Engineer: The binder covers a largely hydrophobic surface, edged with arginines, formed by both ends of an HTH marR-type domain-containing protein from Aureimonas.

The target is: MPHLSKLTPIHIRALVRLDDGHGHMDSVGQEAERLSDAVLVACYELSRMGLVEASSGWRGTVWFRLTARGRTIREVGRT

The starting minibinder is: MEEKLTREEIKILIKLYIQFLEEEIEDGLSSAKILDIASDLYEAAYDLEKNYGDDVDPAYKALERIHEKAQA

A model of the two together, with the target as the first chain:
């Protein structure tokens, strides 16, 4: 279980940036090239924590999207 | 199956999200998105107070400032 105390506001920015309003099965996430350097670093850190996952996309592009746990953290307060 | 957040995790996240909203400039976050997130945090803070008796007044005050700024 990753310790959330390691998170900073840039990690929250990444979680919000990756939230496309879809459930996990329908989410495509964001292409790494479209992310700022700071958000990109945060995405890799979140991936190591199990909150974000990376995948290969069209023509070898890298994409990030929220995992189920990442969505739980992004949606804090929702019912 | 949904993953459940602990009391401590919710407290950490509320604080982090508030810090994020105060620093939101670089993401170009719309006022509507800011207010949506703030509304979720109000509900989370209310649940902490109701379920555990936590002092949530600092969170409420910060969210009030964010709410006013987003409507300006």
């Amino acid at each position: 279980m990753p310790h959330l105390s390691k998170l900073t506001p840039i990690h929250i920015r990444a979680l919000v940036r990756l939230d496309d309003g879809h459930g996990h099965m329908d989410s495509v996430g964001q292409e790494a090239e479209r992310l700022s350097d700071a958000v990109l670093v945060a995405c890799y850190e979140l991936s190591r924590m199990g909150l974000v996952e990376a995948s290969s996309g069209w023509r070898g592009t890298v994409w990030f999207r929220l995992t189920a746990r990442g969505r739980t953290i992004r949606e804090v307060g929702r019912t | 199956m949904e993953e459940k957040l602990t009391r401590e995790e919710i407290k950490i996240l509320i604080k982090l999200y508030i810090q994020f909203l105060e620093e939101e400039i670089e993401d170009g976050l719309s006022s509507a998105k800011i207010l949506d997130i703030a509304s979720d945090l109000y509900e989370a803070a209310y649940d902490l107070e109701k379920n555990y008796g936590d002092d949530v007044d600092p969170a409420y005050k910060a969210l009030e400032r964010i709410h006013e700024k987003a409507q300006a």

Analyst: The binder's first helix makes most of the contacts, helped by its opening loop and second helix. All structures and binding changes here are computed, with no measurement to confirm them.

Engineer: With that design as the baseline, what does mutating the binder with L16F/D27H do?

Analyst: Predicted binding is sharply reduced, and no reliable complex emerges. In the baseline's first helix, Leu16 nestles against target Leu7, Thr8 and Ile12, while Asp27 pairs with target Arg13. Crowding or the lost charge could be responsible.

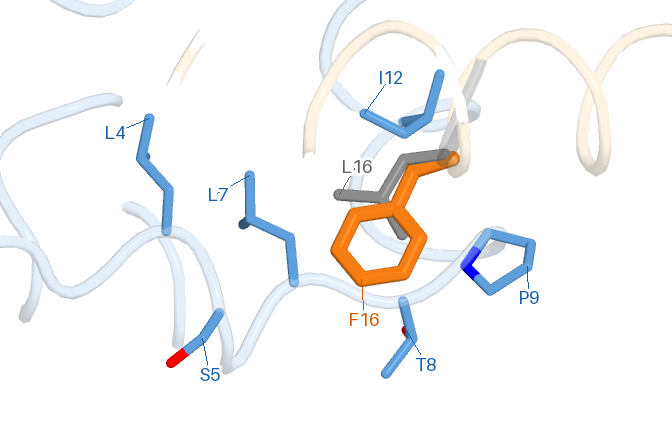
L16F near target Leu7, Thr8 and Ile12, with the old side chain gray, the new orange and target residues blue. Dashes in these pictures mark polar contacts in a single prediction; only those that persist from model to model count as bonds in the text.

Engineer: And F20Y/E23M/A44K?

Analyst: The modelled interface improves, making this the baseline. Tyr20 keeps the ring's contacts with target Ile12, Arg13 and Val16 and adds Pro9. Met23 extends beyond target Pro9 to Ile10 and Arg13, and second-helix Lys44 reaches target Val76. Broader packing probably helps, though the credit cannot be divided.

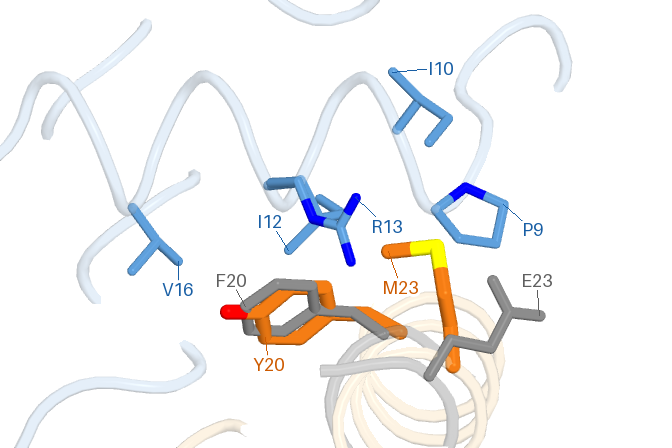
F20Y/E23M beside target Pro9, Ile10 and Arg13.

Engineer: What about L16W/E24W/L41V?

Analyst: It is far less likely to bind, by the model, which finds no convincing placement. Tryptophan may overfill Leu16's site, while the other mutations remove Glu24's salt bridge to target Arg13 and shorten Leu41, which rests on target Val76.

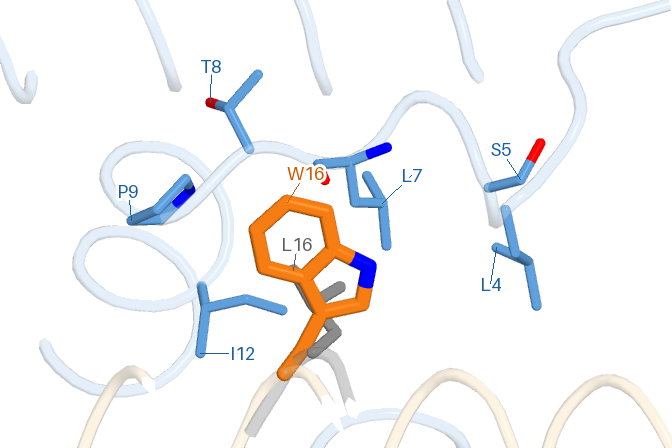
L16W near target Leu7, Pro9 and Ile12.

Engineer: How does E3N/L5A fare in the opening loop?

Analyst: Predicted binding is essentially unchanged, so the baseline stays. Residue 3 gains a backbone hydrogen bond to target Thr72, which Leu5 lay against but the smaller Ala5 only grazes.

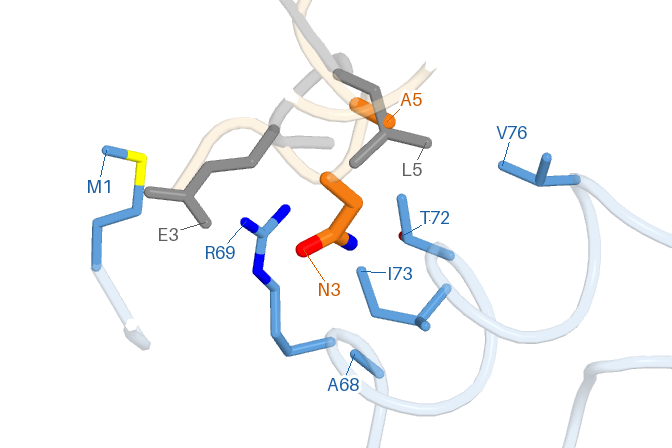
E3N/L5A around target Thr72 and Val76.

Engineer: And K4W/E9I?

Analyst: The modelled interaction gets weaker. Unlike Lys4, Trp4 settles onto the target, including Pro2, Arg69 and Ile73. However, Ile9 cannot keep Glu9's salt bridge to target Arg69, and binder Ile12 leaves target Leu4. Those losses may outweigh the new packing.

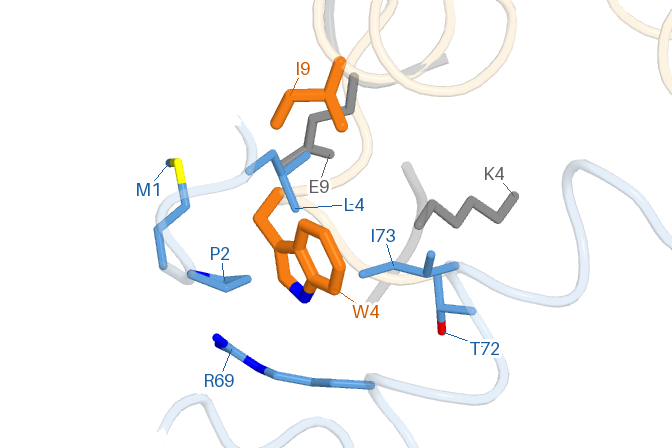
K4W/E9I near target Leu4 and Arg69, with the old binder superimposed on the new pose.

Engineer: What happens with Y20F/D36N?

Analyst: The modelled interface deteriorates badly. Phe20 loses target Pro9, and binder Tyr17 loses target Val76, while position 36 stays marginal. Looser ring packing is a plausible cause, but neither mutation is isolated.

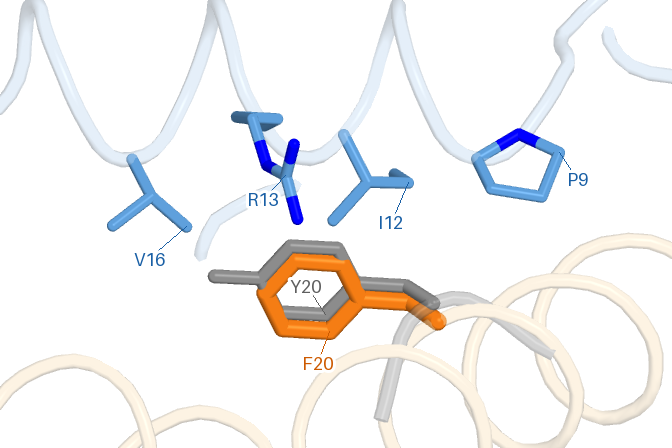
Y20F beside target Pro9, Ile12 and Val16.

Engineer: And M1S/E9D?

Analyst: This pair is predicted to boost binding and is carried forward. Neither residue at position 1 holds the target steadily. The shorter Asp9 keeps target Leu4 but gives up target Met1 and the Arg69 salt bridge, so the contacts leave the gain unexplained.

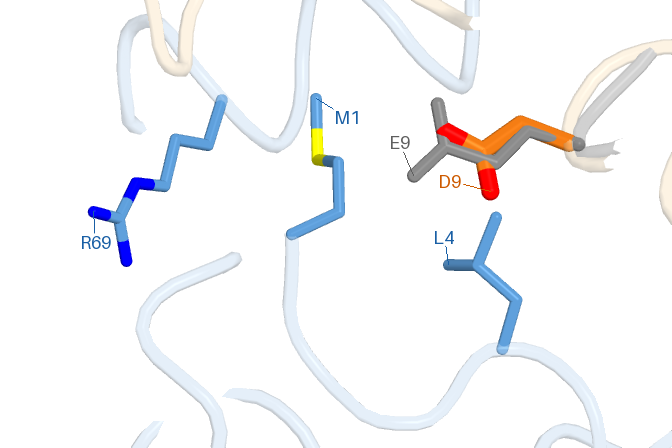
E9D near target Met1, Leu4 and Arg69.

Engineer: What does E3Q/L41W do?

Analyst: Predicted binding is reduced. Residue 3 trades its backbone hydrogen bond with target Thr72 for a bond to Arg69. Trp41 still meets target Val76, but neighbouring Asp40 loses its hydrogen bonds to the backbone of target Arg78 and Thr79, perhaps because the bulky ring displaces that tail.

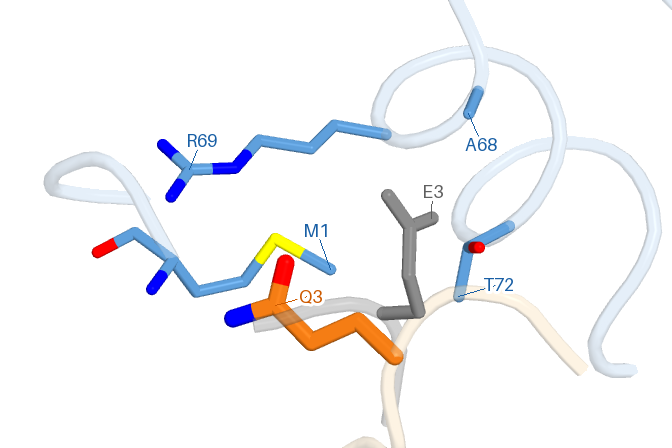
E3Q beside target Arg69 and Thr72.

Engineer: How about E3D/Y20F?

Analyst: The modelled interaction is about as strong, and the baseline stands. Asp3 only brushes the target, and Phe20 this time retains all of tyrosine's partners, including target Pro9. That suggests ring placement matters more than the hydroxyl.

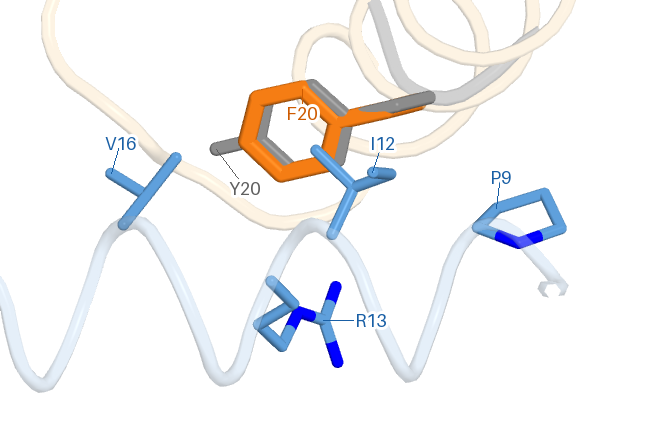
Y20F among target Pro9, Ile12, Arg13 and Val16.

Engineer: And E2Y/D40Q?

Analyst: Predicted binding holds level, so neither is kept. Tyr2 finds target Ala68, while Gln40 keeps only target Gly77, losing Arg78 and Thr79. Asp40's hydrogen bonds may be dispensable, or the new loop contact may compensate.

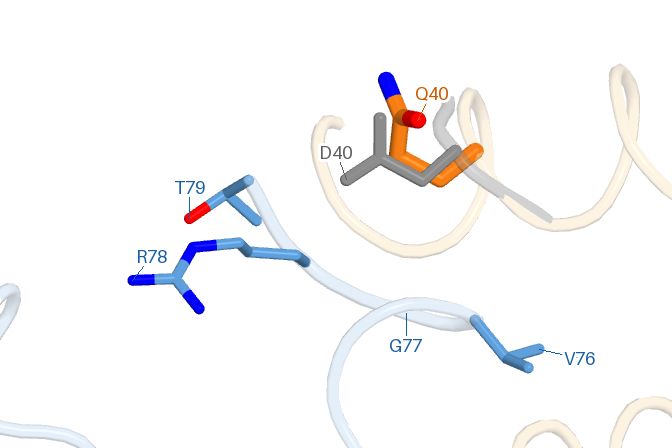
D40Q beside target Gly77, Arg78 and Thr79.

Engineer: What comes of I12Y/L16M/D27G?

Analyst: It is predicted to diminish binding. Tyr12 adds hydrogen bonds to the backbone of target Ser5 and Leu7, and Met16 keeps leucine's partners. But binder Leu13 loses target Leu4, and Gly27 forfeits the salt bridge to target Arg13. Glycine may also loosen the helix.

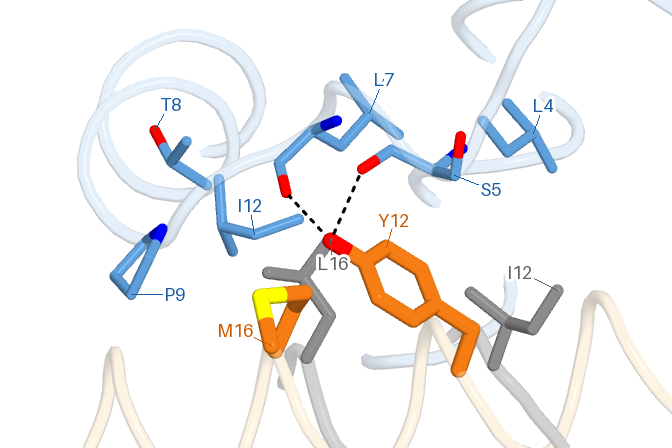
I12Y/L16M along target Leu4, Ser5, Leu7 and Pro9.

Engineer: And E2Y/I12H?

Analyst: By the model, it is about equally likely to bind, and the baseline remains. Tyr2 merely skims the target. His12 lies against target Leu4 as isoleucine did and adds a hydrogen bond to its backbone, so this position seems to tolerate polarity.

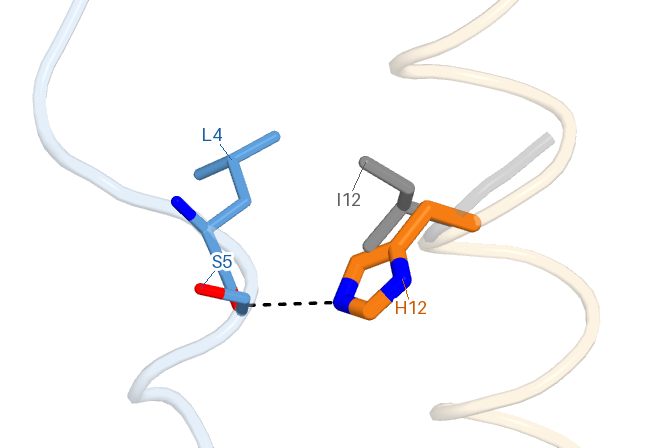
I12H beside target Leu4 and Ser5.

Engineer: What about E24R/K44W?

Analyst: The modelled interaction gets much weaker. Arg24 puts a positive charge beside target Arg13, where glutamate made a salt bridge. Trp44 keeps target Val76 and adds Gly77, which binder Ile37 loses. Repulsion is the likelier culprit, though tryptophan may contribute.

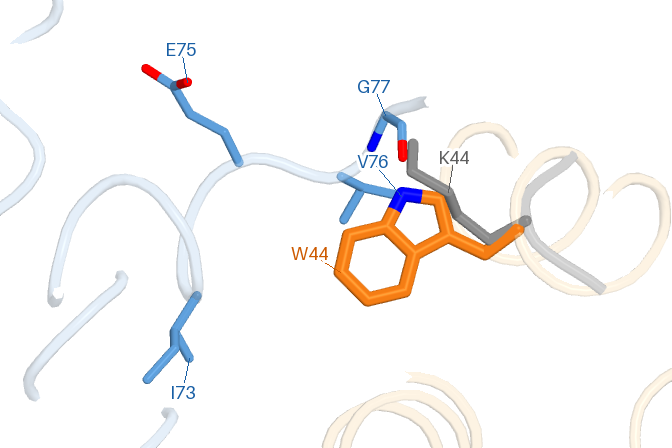
K44W near target Val76 and Gly77.

Engineer: How does E3N/L13K do?

Analyst: Predicted binding is greatly reduced, with no dependable bound structure. Leu13 sits among target Leu4, Ile73 and Val76. Since E3N was tolerated earlier, burying a charge in that hydrophobic cluster is the probable problem.

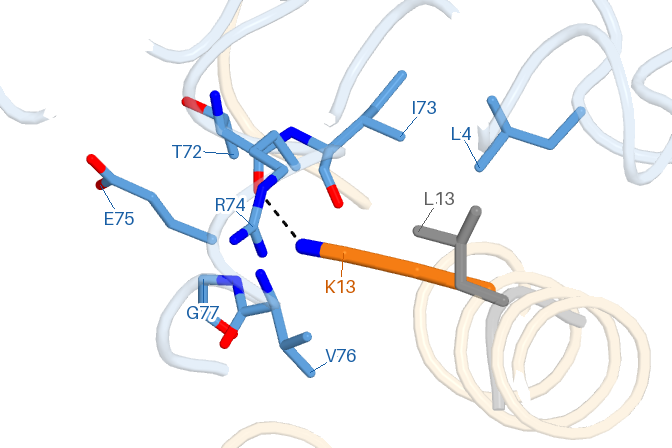
L13K among target Leu4, Ile73 and Val76.

Engineer: And E3D/D40A?

Analyst: Predicted binding is improved, and this becomes the baseline. Asp3 swaps the backbone bond to target Thr72 for a salt bridge with Arg69. Ala40 loses aspartate's hydrogen bonds but still fits against target Gly77, Arg78 and Thr79, and binder Lys44 now bonds to target Arg78's backbone. Either site could supply the gain.

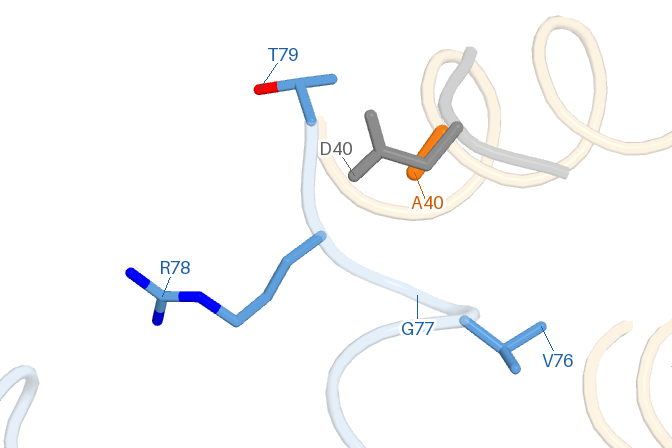
D40A against target Gly77, Arg78 and Thr79.

Engineer: What does L5S/Y20Q/E43Y give?

Analyst: The variant is much less likely to bind, by the model, and its position is uncertain. Polar side chains replace Leu5, which touches target Met1 and Thr72, and the broadly packed Tyr20. Lost hydrophobic contact probably matters more than changing peripheral Glu43.

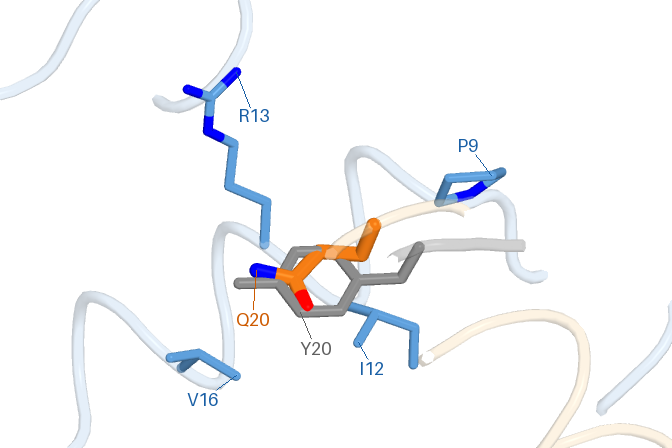
Y20Q near target Pro9, Ile12 and Val16.

Engineer: And Y17L/M23L?

Analyst: The modelled interface deteriorates severely. Leu17 still meets target Ile12 and Val76 but cannot make tyrosine's hydrogen bonds to the backbone of target Ile73 and Arg74. Leu23 keeps target Arg13 while losing Pro9 and Ile10. Hydrophobicity alone seems insufficient without the reach or the hydroxyl.

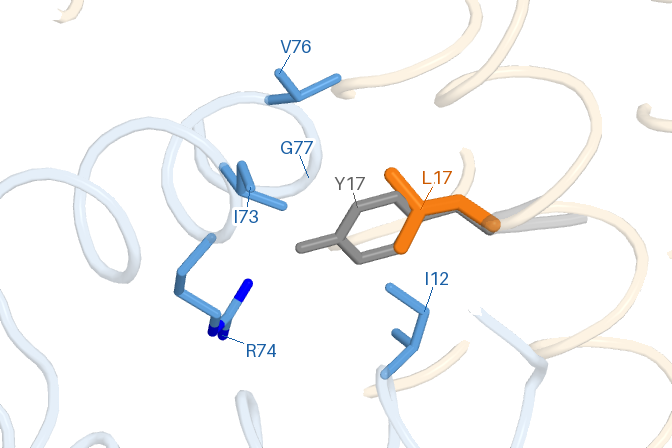
Y17L near target Ile12, Ile73, Arg74 and Val76.

Engineer: What about L13D/K44R?

Analyst: The pair is predicted to diminish binding drastically, leaving no trustworthy complex. Arg44 preserves lysine's charge, whereas Asp13 brings a charge to the hydrophobic site by target Leu4, Ile73 and Val76. Together with L13K, this suggests the site rejects either sign.

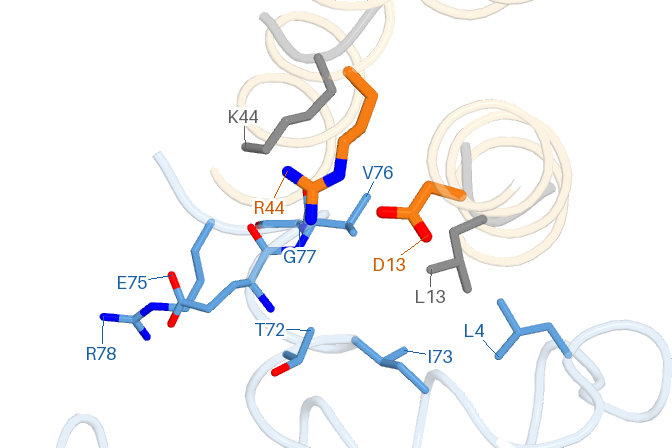
L13D/K44R near target Leu4, Val76 and Arg78, with the variant superimposed on the earlier design's pose.

Engineer: Which design comes out best overall?

Analyst: The one carrying M1S/E3D/E9D/F20Y/E23M/D40A/A44K, whose predicted binding is greatly improved over the start, with a confidently modelled interface.

Its sequence is: SEDKLTREDIKILIKLYIQYLEMEIEDGLSSAKILDIASALYEKAYDLEKNYGDDVDPAYKALERIHEKAQA

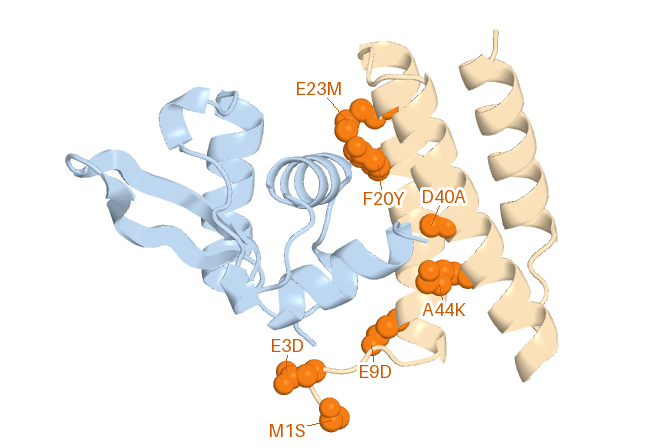
The final complex, with the target pale blue, the binder pale orange and side chains that differ from the start as orange spheres.

Engineer: So what does this target want from a binder?

Analyst: The predictions favor a hydrophobic face on the first helix: leucines at 13 and 16, Tyr17 bonding to the target backbone, an aromatic ring at 20 that reaches target Pro9, and a long, flexible Met23. Around it they favor acids, with Glu24 and Asp27 facing target Arg13 and Asp3 facing target Arg69. Small Ala40, Leu41 and Lys44 suit the target's C-terminal end.

Because the mutations came in groups, these individual preferences are inferences. The predictions argue against charge at 13, bulky rings at 16, a positive residue at 24, and giving up the aromatics at 17 and 20.